# Reading a minibinder's interface, change by change

The starting design is a helical minibinder of 90 residues, modelled against a bacterial protein known as Pathogenicity locus, or possibly one domain of it.

Starting design: MSKALKILYKTLDIVKKNGVKENRKYFISEGMTEKDLKFLSDKKLKQIEMRIKQRISLLEQKGYSEAELDQLAEEQPDMHLDVIRDVLNI

Target: MVQSTTTFETIPGIGPNLAQDLQELGFTEASELRGQDPERMFEDLCQLRGQRVDRCVLYAFRCAVYFVSNESHEAELLRWWNWKDRAL

Backbone model:
Amino acid sequence: MVQSTTTFETIPGIGPNLAQDLQELGFTEASELRGQDPERMFEDLCQLRGQRVDRCVLYAFRCAVYFVSNESHEAELLRWWNWKDRAL
Amino acid sequence: MSKALKILYKTLDIVKKNGVKENRKYFISEGMTEKDLKFLSDKKLKQIEMRIKQRISLLEQKGYSEAELDQLAEEQPDMHLDVIRDVLNI
């Protein structure tokens, strides 16, 4: 499936701004997040923007990678804010 | 407007309108400690203002329902302070 920002927007915690961020990081579809390192994704985004990005973006990236990497999900782990103190 | 956005806009208004002394008092009243705020400065307040605006913009994007953002505020009543903690590196 060829990507658009709406493809990523099906991921919990990923709205239009974060979907565009993922596209700018070089991702074209949600399945490509499988196996990715959200810490690396966040650092790459900070470098791309030339400034520090809000850490809730990192929490959303952790949630997104968890979501696409697992066929079943715990409800609590689909809430991006629960990834503040939890890493993959 | 969701509860999460209401508290962020309130915090933004206070940060924009007040200096270090008044903001220190507000942040302490919201749950931070004197130690947390040791290095609060006018420069840090400008950074906090910018970061609160970024958080608001992120939460206002499509894909977050009002119910989700209300749940965020219920589960993390001090989430606005995380912005301040992040700027102060604590």
């Amino acid at each position: 499936m060829v990507q658009s920002t709406t493809t990523f927007e099906t991921i919990p915690g990923i709205g239009p701004n974060l979907a565009q961020d993922l596209q700018e990081l070089g991702f074209t579809e949600a399945s490509e997040l499988r196996g990715q390192d959200p810490e690396r994704m966040f650092e790459d985004l900070c470098q791309l923007r030339g400034q520090r990005v809000d850490r809730c973006v990192l929490y959303a990236f952790r949630c997104a990678v968890y979501f696409v990497s697992n066929e079943s999900h715990e409800a609590e782990l689909l809430r991006w804010w629960n990834w503040k103190d939890r890493a993959l | 407007m969701s509860k999460a956005l209401k508290i962020l806009y309130k915090t933004l208004d206070i940060v924009k309108k007040n200096g270090v002394k008044e903001n220190r008092k507000y942040f302490i009243s919201e749950g931070m400690t004197e130690k947390d705020l040791k290095f609060l400065s006018d420069k840090k307040l400008k950074q906090i203002e910018m970061r609160i605006k970024q958080r608001i913009s992120l939460l206002e994007q499509k894909g977050y329902s009002e119910a989700e953002l209300d749940q965020l505020a219920e589960e993390q009543p001090d989430m606005h302070l995380d912005v301040i903690r992040d700027v102060l590196n604590i």

The binder's third helix lies against target Leu18, Asp54 and Cys56, and the following loop reaches target Gly13, Gly15 and Asn17. The fourth helix covers target Trp80 and Trp81, while the fifth forms salt bridges with target Arg52 and Lys84.

Every structure here is predicted, and every binding outcome is computed from those structures, not measured. Each design is compared with the parent sequence, the best so far, and only improvements are carried forward.

## Glutamine 61 to glycine

Say we change binder glutamine 61 to glycine. Gain, loss, or no real change in binding?

Result: No real change is predicted. This loop residue gives up its hydrogen bonds to target Asn17. New contacts elsewhere, including a salt bridge from binder Glu68 to target Arg79, may compensate.

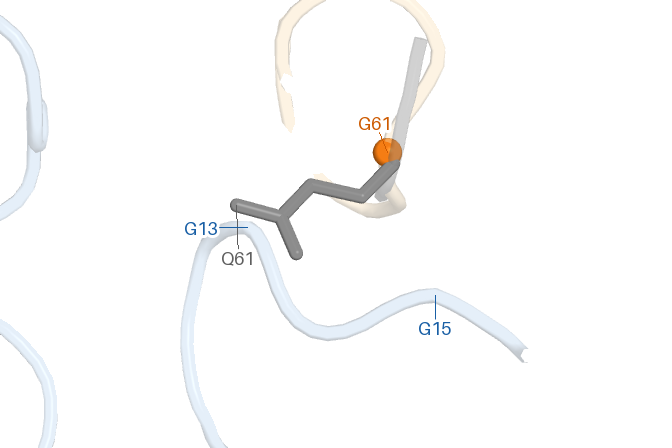
Glutamine 61 (gray, overlaid on the new pose) to glycine (orange), with target Gly13 and Gly15 (blue). Dashes in these pictures mark polar contacts in a single prediction; some don't hold up in repeat predictions, and the text doesn't count them.

## Isoleucine 90 to glutamate

Which better describes the design with isoleucine 90 to glutamate: a stronger binder than the parent sequence, or a weaker one?

Result: A far stronger binder, by prediction. Isoleucine at the binder's tail has no steady partner, whereas glutamate rests against target Arg52, whose positive charge plausibly suits it. Binder Arg51 also ceases to crowd that arginine, although binder Asp86 loses its salt bridge to it. Glu90 joins the parent sequence.

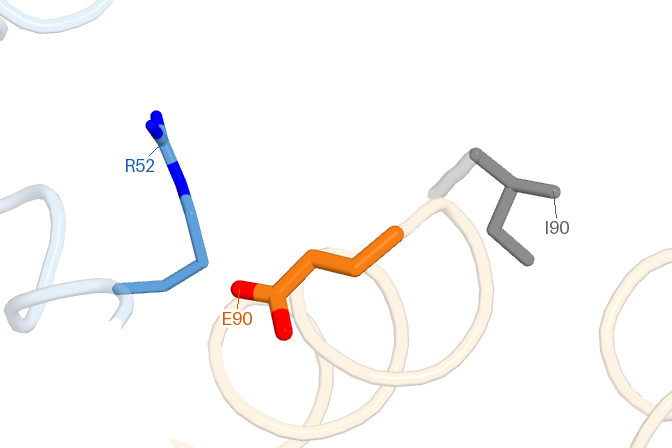
Isoleucine 90 to glutamate beside target Arg52, with the old binder overlaid on the new pose.

## Glutamine 71 to tryptophan

Could glutamine 71 to tryptophan give the binder a tighter hold on the target?

Result: No, the predicted hold is looser. From the fourth helix, glutamine hydrogen-bonds to target Arg79 and touches target Trp81. Tryptophan only lies against Arg79, so its bulk seems a poor trade for the polar contact.

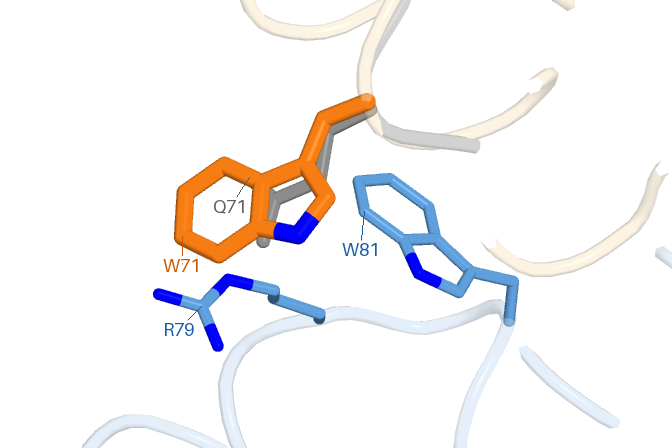
Glutamine 71 to tryptophan, with target Arg79 and Trp81.

## Tyrosine 64 to leucine

Is the binder worse than the parent sequence after tyrosine 64 to leucine?

Result: No, it is expected to bind about the same. The loop tyrosine hydrogen-bonds to the backbone of target Gly13 and leans on target Trp80. Leucine merely brushes target Trp80 and Trp81, suggesting that tyrosine's contacts are dispensable here.

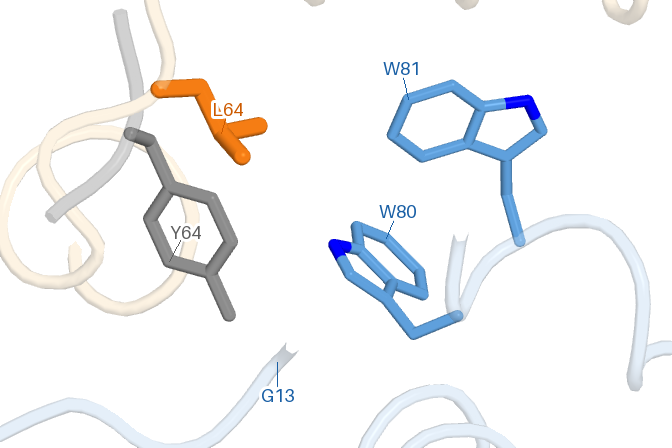
Tyrosine 64 to leucine, with target Gly13, Trp80 and Trp81.

## Glutamine 54 to asparagine and glutamate 68 to asparagine

Suppose we change both glutamine 54 and glutamate 68 to asparagine. Gain, loss, or no real change?

Result: A large predicted loss. In the third helix, the shorter Asn54 loses glutamine's hydrogen bond to the backbone of target Asp54. In the fourth, Asn68 settles against target Trp81 while binder Gln76 stops packing there. Lost reach may matter, but neither change is tested alone.

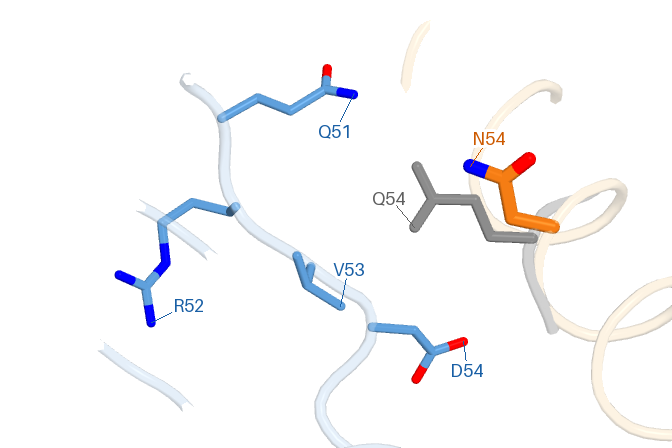
Glutamine 54 to asparagine, with target Gln51, Arg52, Val53 and Asp54.

## Aspartate 82 to threonine

Does aspartate 82 to threonine make a stronger binder or a weaker one?

Result: A weaker binder, as modelled. Aspartate in the fifth helix forms a salt bridge with target Lys84. Neutral threonine hardly reaches that lysine, and the missing charge pair is the likely cost.

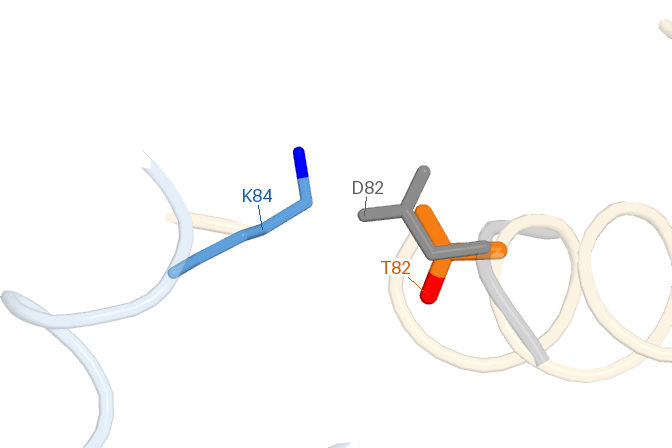
Aspartate 82 to threonine, with target Lys84.

## Arginine 55 to glutamate

Could arginine 55 to glutamate tighten the binder's hold?

Result: No, the computed hold is far looser. This third-helix arginine pairs with target Asp54 and touches target Cys56. With glutamate, the binder cannot be placed reliably, so there are no new contacts to read. Repulsion from Asp54 is a reasonable inference.

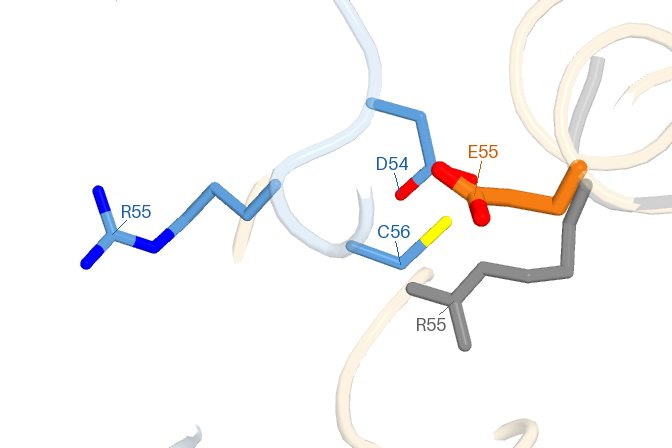
Arginine 55 to glutamate, overlaid on the earlier pose, with target Asp54, Arg55 and Cys56.

## Glutamine 61 to isoleucine

Is binding worse after glutamine 61 to isoleucine?

Result: No, predicted binding is about the same. Isoleucine still lies against target Pro16 and Asn17, but loses the hydrogen bond to the Asn17 backbone, which again appears optional.

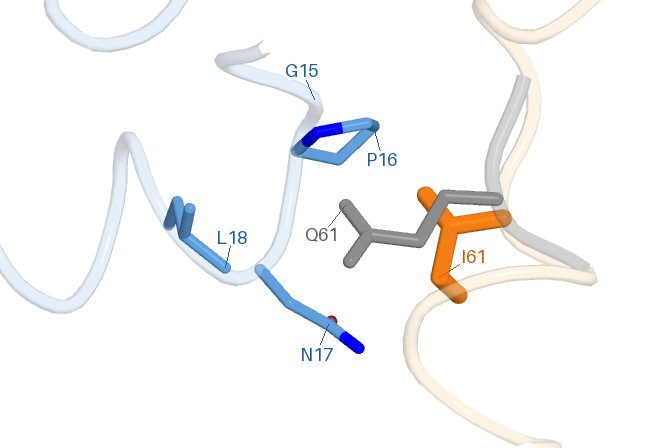
Glutamine 61 to isoleucine, with target Gly15 through Leu18.

## Glutamate 68 to glutamine and leucine 72 to lysine

Say we combine glutamate 68 to glutamine with leucine 72 to lysine. Gain, loss, or no real change?

Result: A predicted loss. Leu72 spans target Trp80 and Trp81, whereas Lys72 and Gln68 both meet only Trp81. The binder shifts, and its Gln71 and Glu75 lose contacts too. A charge at 72 may suit this aromatic patch poorly, though the two changes cannot be separated.

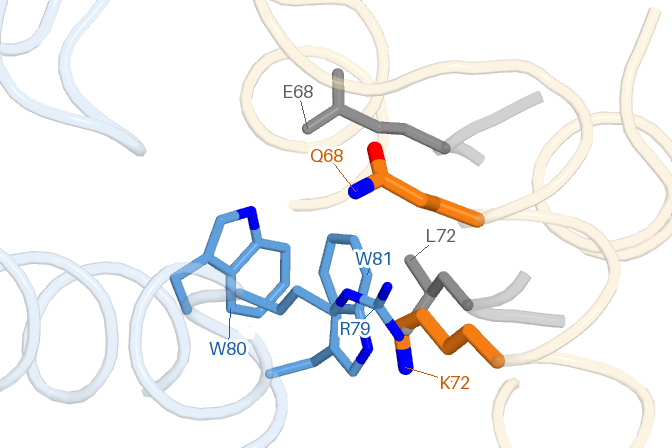
Glutamate 68 to glutamine and leucine 72 to lysine, with target Arg79, Trp80 and Trp81.

## Glutamate 90 to aspartate

Which does glutamate 90 to aspartate give us, a stronger binder or a weaker one?

Result: A weaker one is predicted. Aspartate keeps the charge but is one carbon shorter, and steady contact with target Arg52 disappears. Binder Asp86 also leaves target Arg55. Charge without reach seems insufficient.

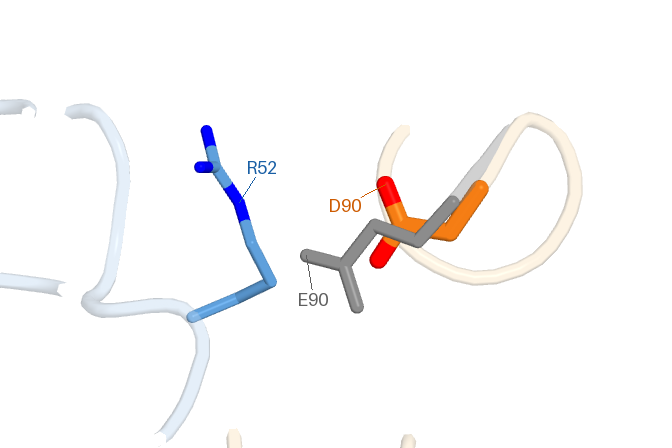
Glutamate 90 to aspartate, with target Arg52.

## Glutamine 61 to alanine

Might glutamine 61 to alanine give a tighter hold?

Result: No, the modelled hold stays similar. Alanine only grazes target Gly15, Pro16 and Asn17, where glutamine sits closely, so that packing apparently contributes little.

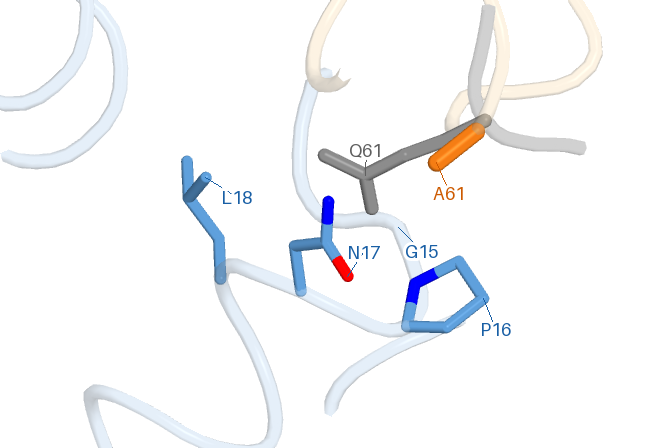
Glutamine 61 to alanine, with target Gly15 through Leu18.

## Arginine 51 to tryptophan and tyrosine 64 to threonine

Is the binder worse after arginine 51 to tryptophan together with tyrosine 64 to threonine?

Result: Yes, it is predicted to bind far worse. In the third helix, Trp51 keeps contact with target Arg52 but loses target Asp54. Thr64 hydrogen-bonds to target Trp80 in place of Gly13. Leucine's acceptance at 64 casts suspicion on Trp51, but threonine is a different substitution, so the blame remains open.

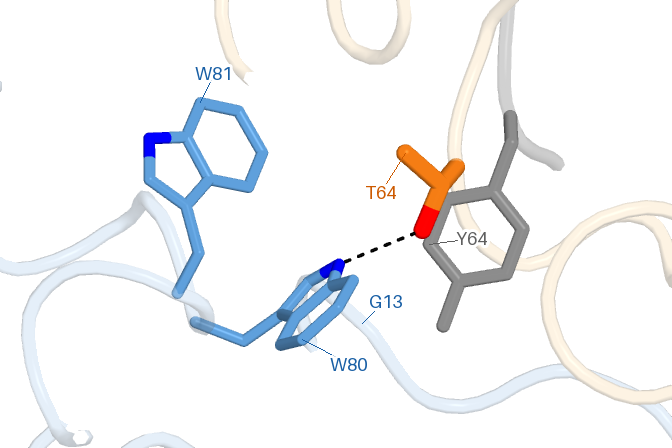
Tyrosine 64 to threonine, with target Gly13, Trp80 and Trp81.

## Glutamine 61 to asparagine

Suppose we change glutamine 61 to asparagine. Gain, loss, or no real change?

Result: A computed loss. Asparagine retains only target Pro16, and binder Gln71 and Leu72 lose packing around the target's tryptophans. Since glycine, isoleucine and alanine are tolerated at 61, those distant losses may matter more than the missing glutamine. The local contacts do not explain why they occur.

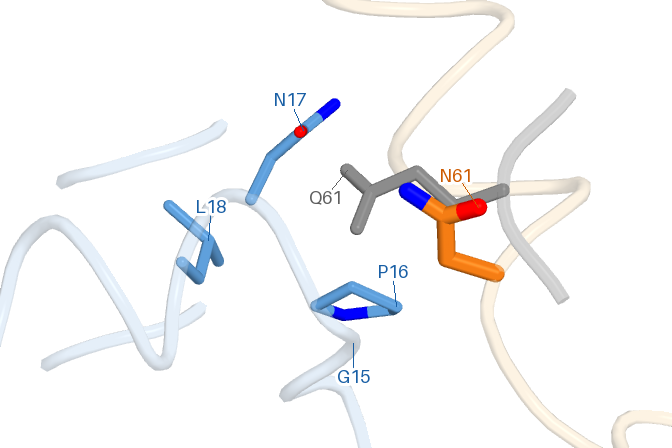
Glutamine 61 to asparagine, with target Gly15 through Leu18.

## Arginine 55 to glycine

Is the design with arginine 55 to glycine a stronger binder or a weaker one?

Result: Neither; it is predicted to bind equivalently. The salt bridge to target Asp54 goes, and the binder shifts. Its fourth helix sheds contacts while its Met50, Gln54 and Leu58 gain packing with target Gln51, Asp54 and Val57, perhaps balancing the loss.

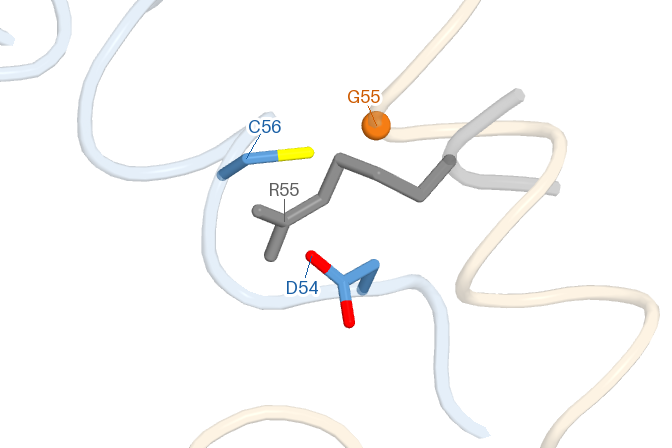
Arginine 55 to glycine, with target Asp54 and Cys56.

## Arginine 55 to leucine

Could arginine 55 to leucine strengthen the hold?

Result: No, the expected hold stays similar. Leucine trades the salt bridge for contact with target Trp80 and keeps target Cys56, again in a shifted pose. With two neutral replacements tolerated, glutamate's trouble probably lies in its negative charge.

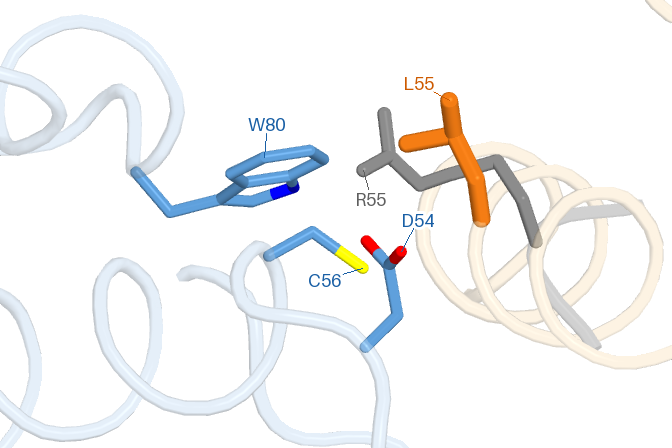
Arginine 55 to leucine, with target Asp54, Cys56 and Trp80.

## Lysine 62 to asparagine

Does the binder fare worse after lysine 62 to asparagine?

Result: No, it is predicted to bind far better. The loop lysine only skims target Gly15 and Pro16. Asparagine hydrogen-bonds to the backbone of target Gly13, Gly15, Asn17 and Leu18. Its compact amide can both donate and accept hydrogen bonds, which likely suits this turn into a target helix. Asn62 joins the parent sequence.

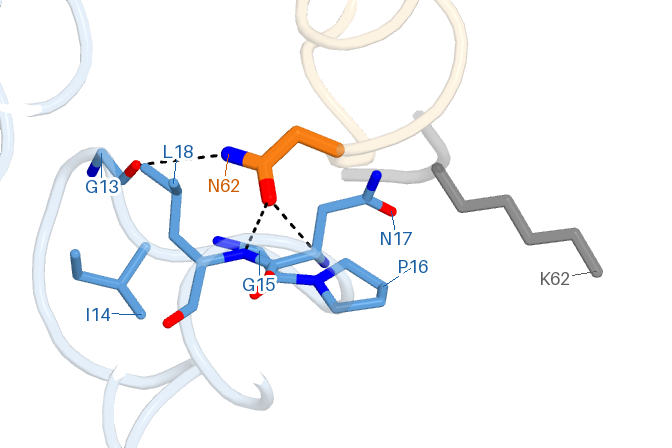
Lysine 62 to asparagine beside target Gly13 through Leu18, with the old binder overlaid on the new pose.

## Glutamine 76 to alanine

Say we change glutamine 76 to alanine. Gain, loss, or no real change?

Result: No real change is computed. In the loop after the fourth helix, glutamine touches target Trp81 and hydrogen-bonds to its backbone. Alanine does neither, so these contacts seem to add little.

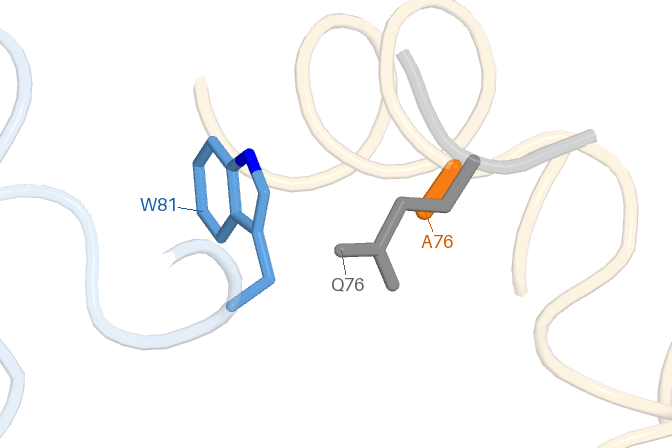
Glutamine 76 to alanine, with target Trp81.

## Leucine 58 to phenylalanine and glutamine 61 to glycine

Which describes leucine 58 to phenylalanine combined with glutamine 61 to glycine: stronger or weaker?

Result: A stronger binder, by prediction. Where the third-helix leucine touches only target Leu18, phenylalanine also reaches Cys56, Val57, Ala60 and Trp80, a hydrophobic pocket. Gly61 replaces a glancing contact with a backbone-to-backbone hydrogen bond to target Asn17. Glycine alone makes little difference in the starting design, but that design lacks Asn62, so either change or both may help here. Both join the parent sequence.

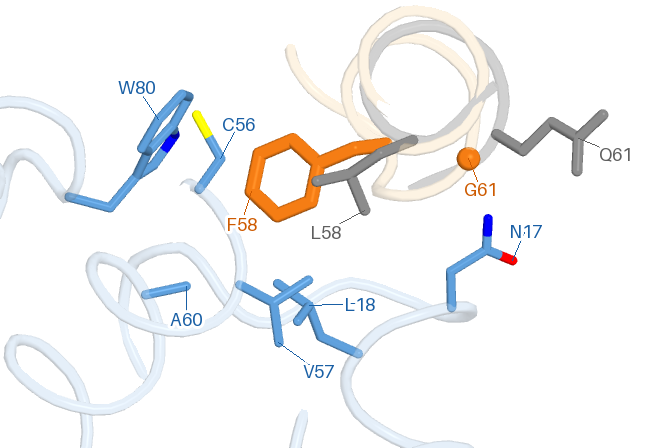
Leucine 58 to phenylalanine and glutamine 61 to glycine, with target Asn17, Leu18, Cys56, Val57, Ala60 and Trp80.

## Phenylalanine 58 to valine

Could phenylalanine 58 to valine give a tighter hold?

Result: No, the predicted hold stays similar. Valine touches only target Cys56, while binder Asn62 regains packing with target Asn17. The contacts do not explain why losing the ring costs so little, which cautions against crediting phenylalanine alone for the preceding gain. The parent sequence keeps Phe58.

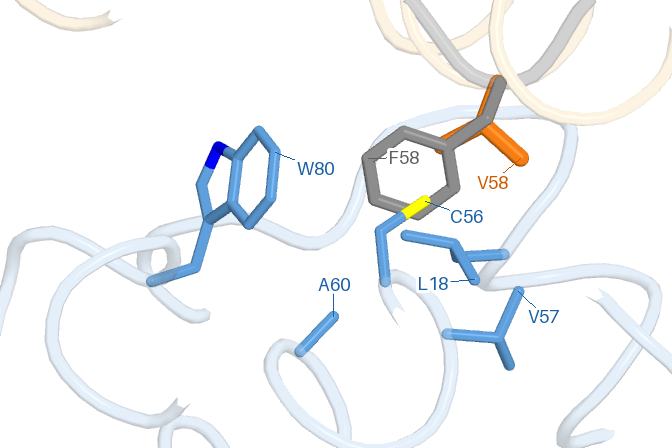
Phenylalanine 58 to valine, with target Leu18, Cys56, Val57, Ala60 and Trp80.

## What does this target want from a binder?

The best design overall carries leucine 58 to phenylalanine, glutamine 61 to glycine, lysine 62 to asparagine and isoleucine 90 to glutamate. It is predicted to bind far better than the start, with a confidently modelled interface.

Final design: MSKALKILYKTLDIVKKNGVKENRKYFISEGMTEKDLKFLSDKKLKQIEMRIKQRISFLEGNGYSEAELDQLAEEQPDMHLDVIRDVLNE

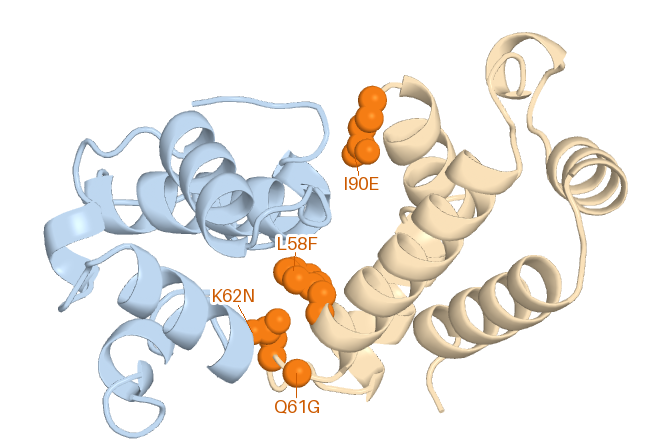
The final complex, with the target pale blue, the binder pale orange and side chains that differ from the start as orange spheres.

Above all, the predictions favor asparagine at binder position 62, bonding to the target backbone around Gly15 to Leu18, and glutamate at 90, long enough to reach target Arg52. They also favor a hydrophobic residue at 58 paired with glycine at 61. They support keeping binder Asp82 opposite target Lys84 and binder Gln71 beside target Arg79. Binder Arg51, Gln54 and Leu72 may be worth keeping too, though that evidence comes only from paired changes.

The predictions tolerate glycine or leucine at binder position 55, leucine at 64 and alanine at 76, so a visible contact is not always a needed one. They disfavor glutamate at 55 near target Asp54, asparagine at 61, tryptophan at 71, threonine at 82 and the shorter acid at 90.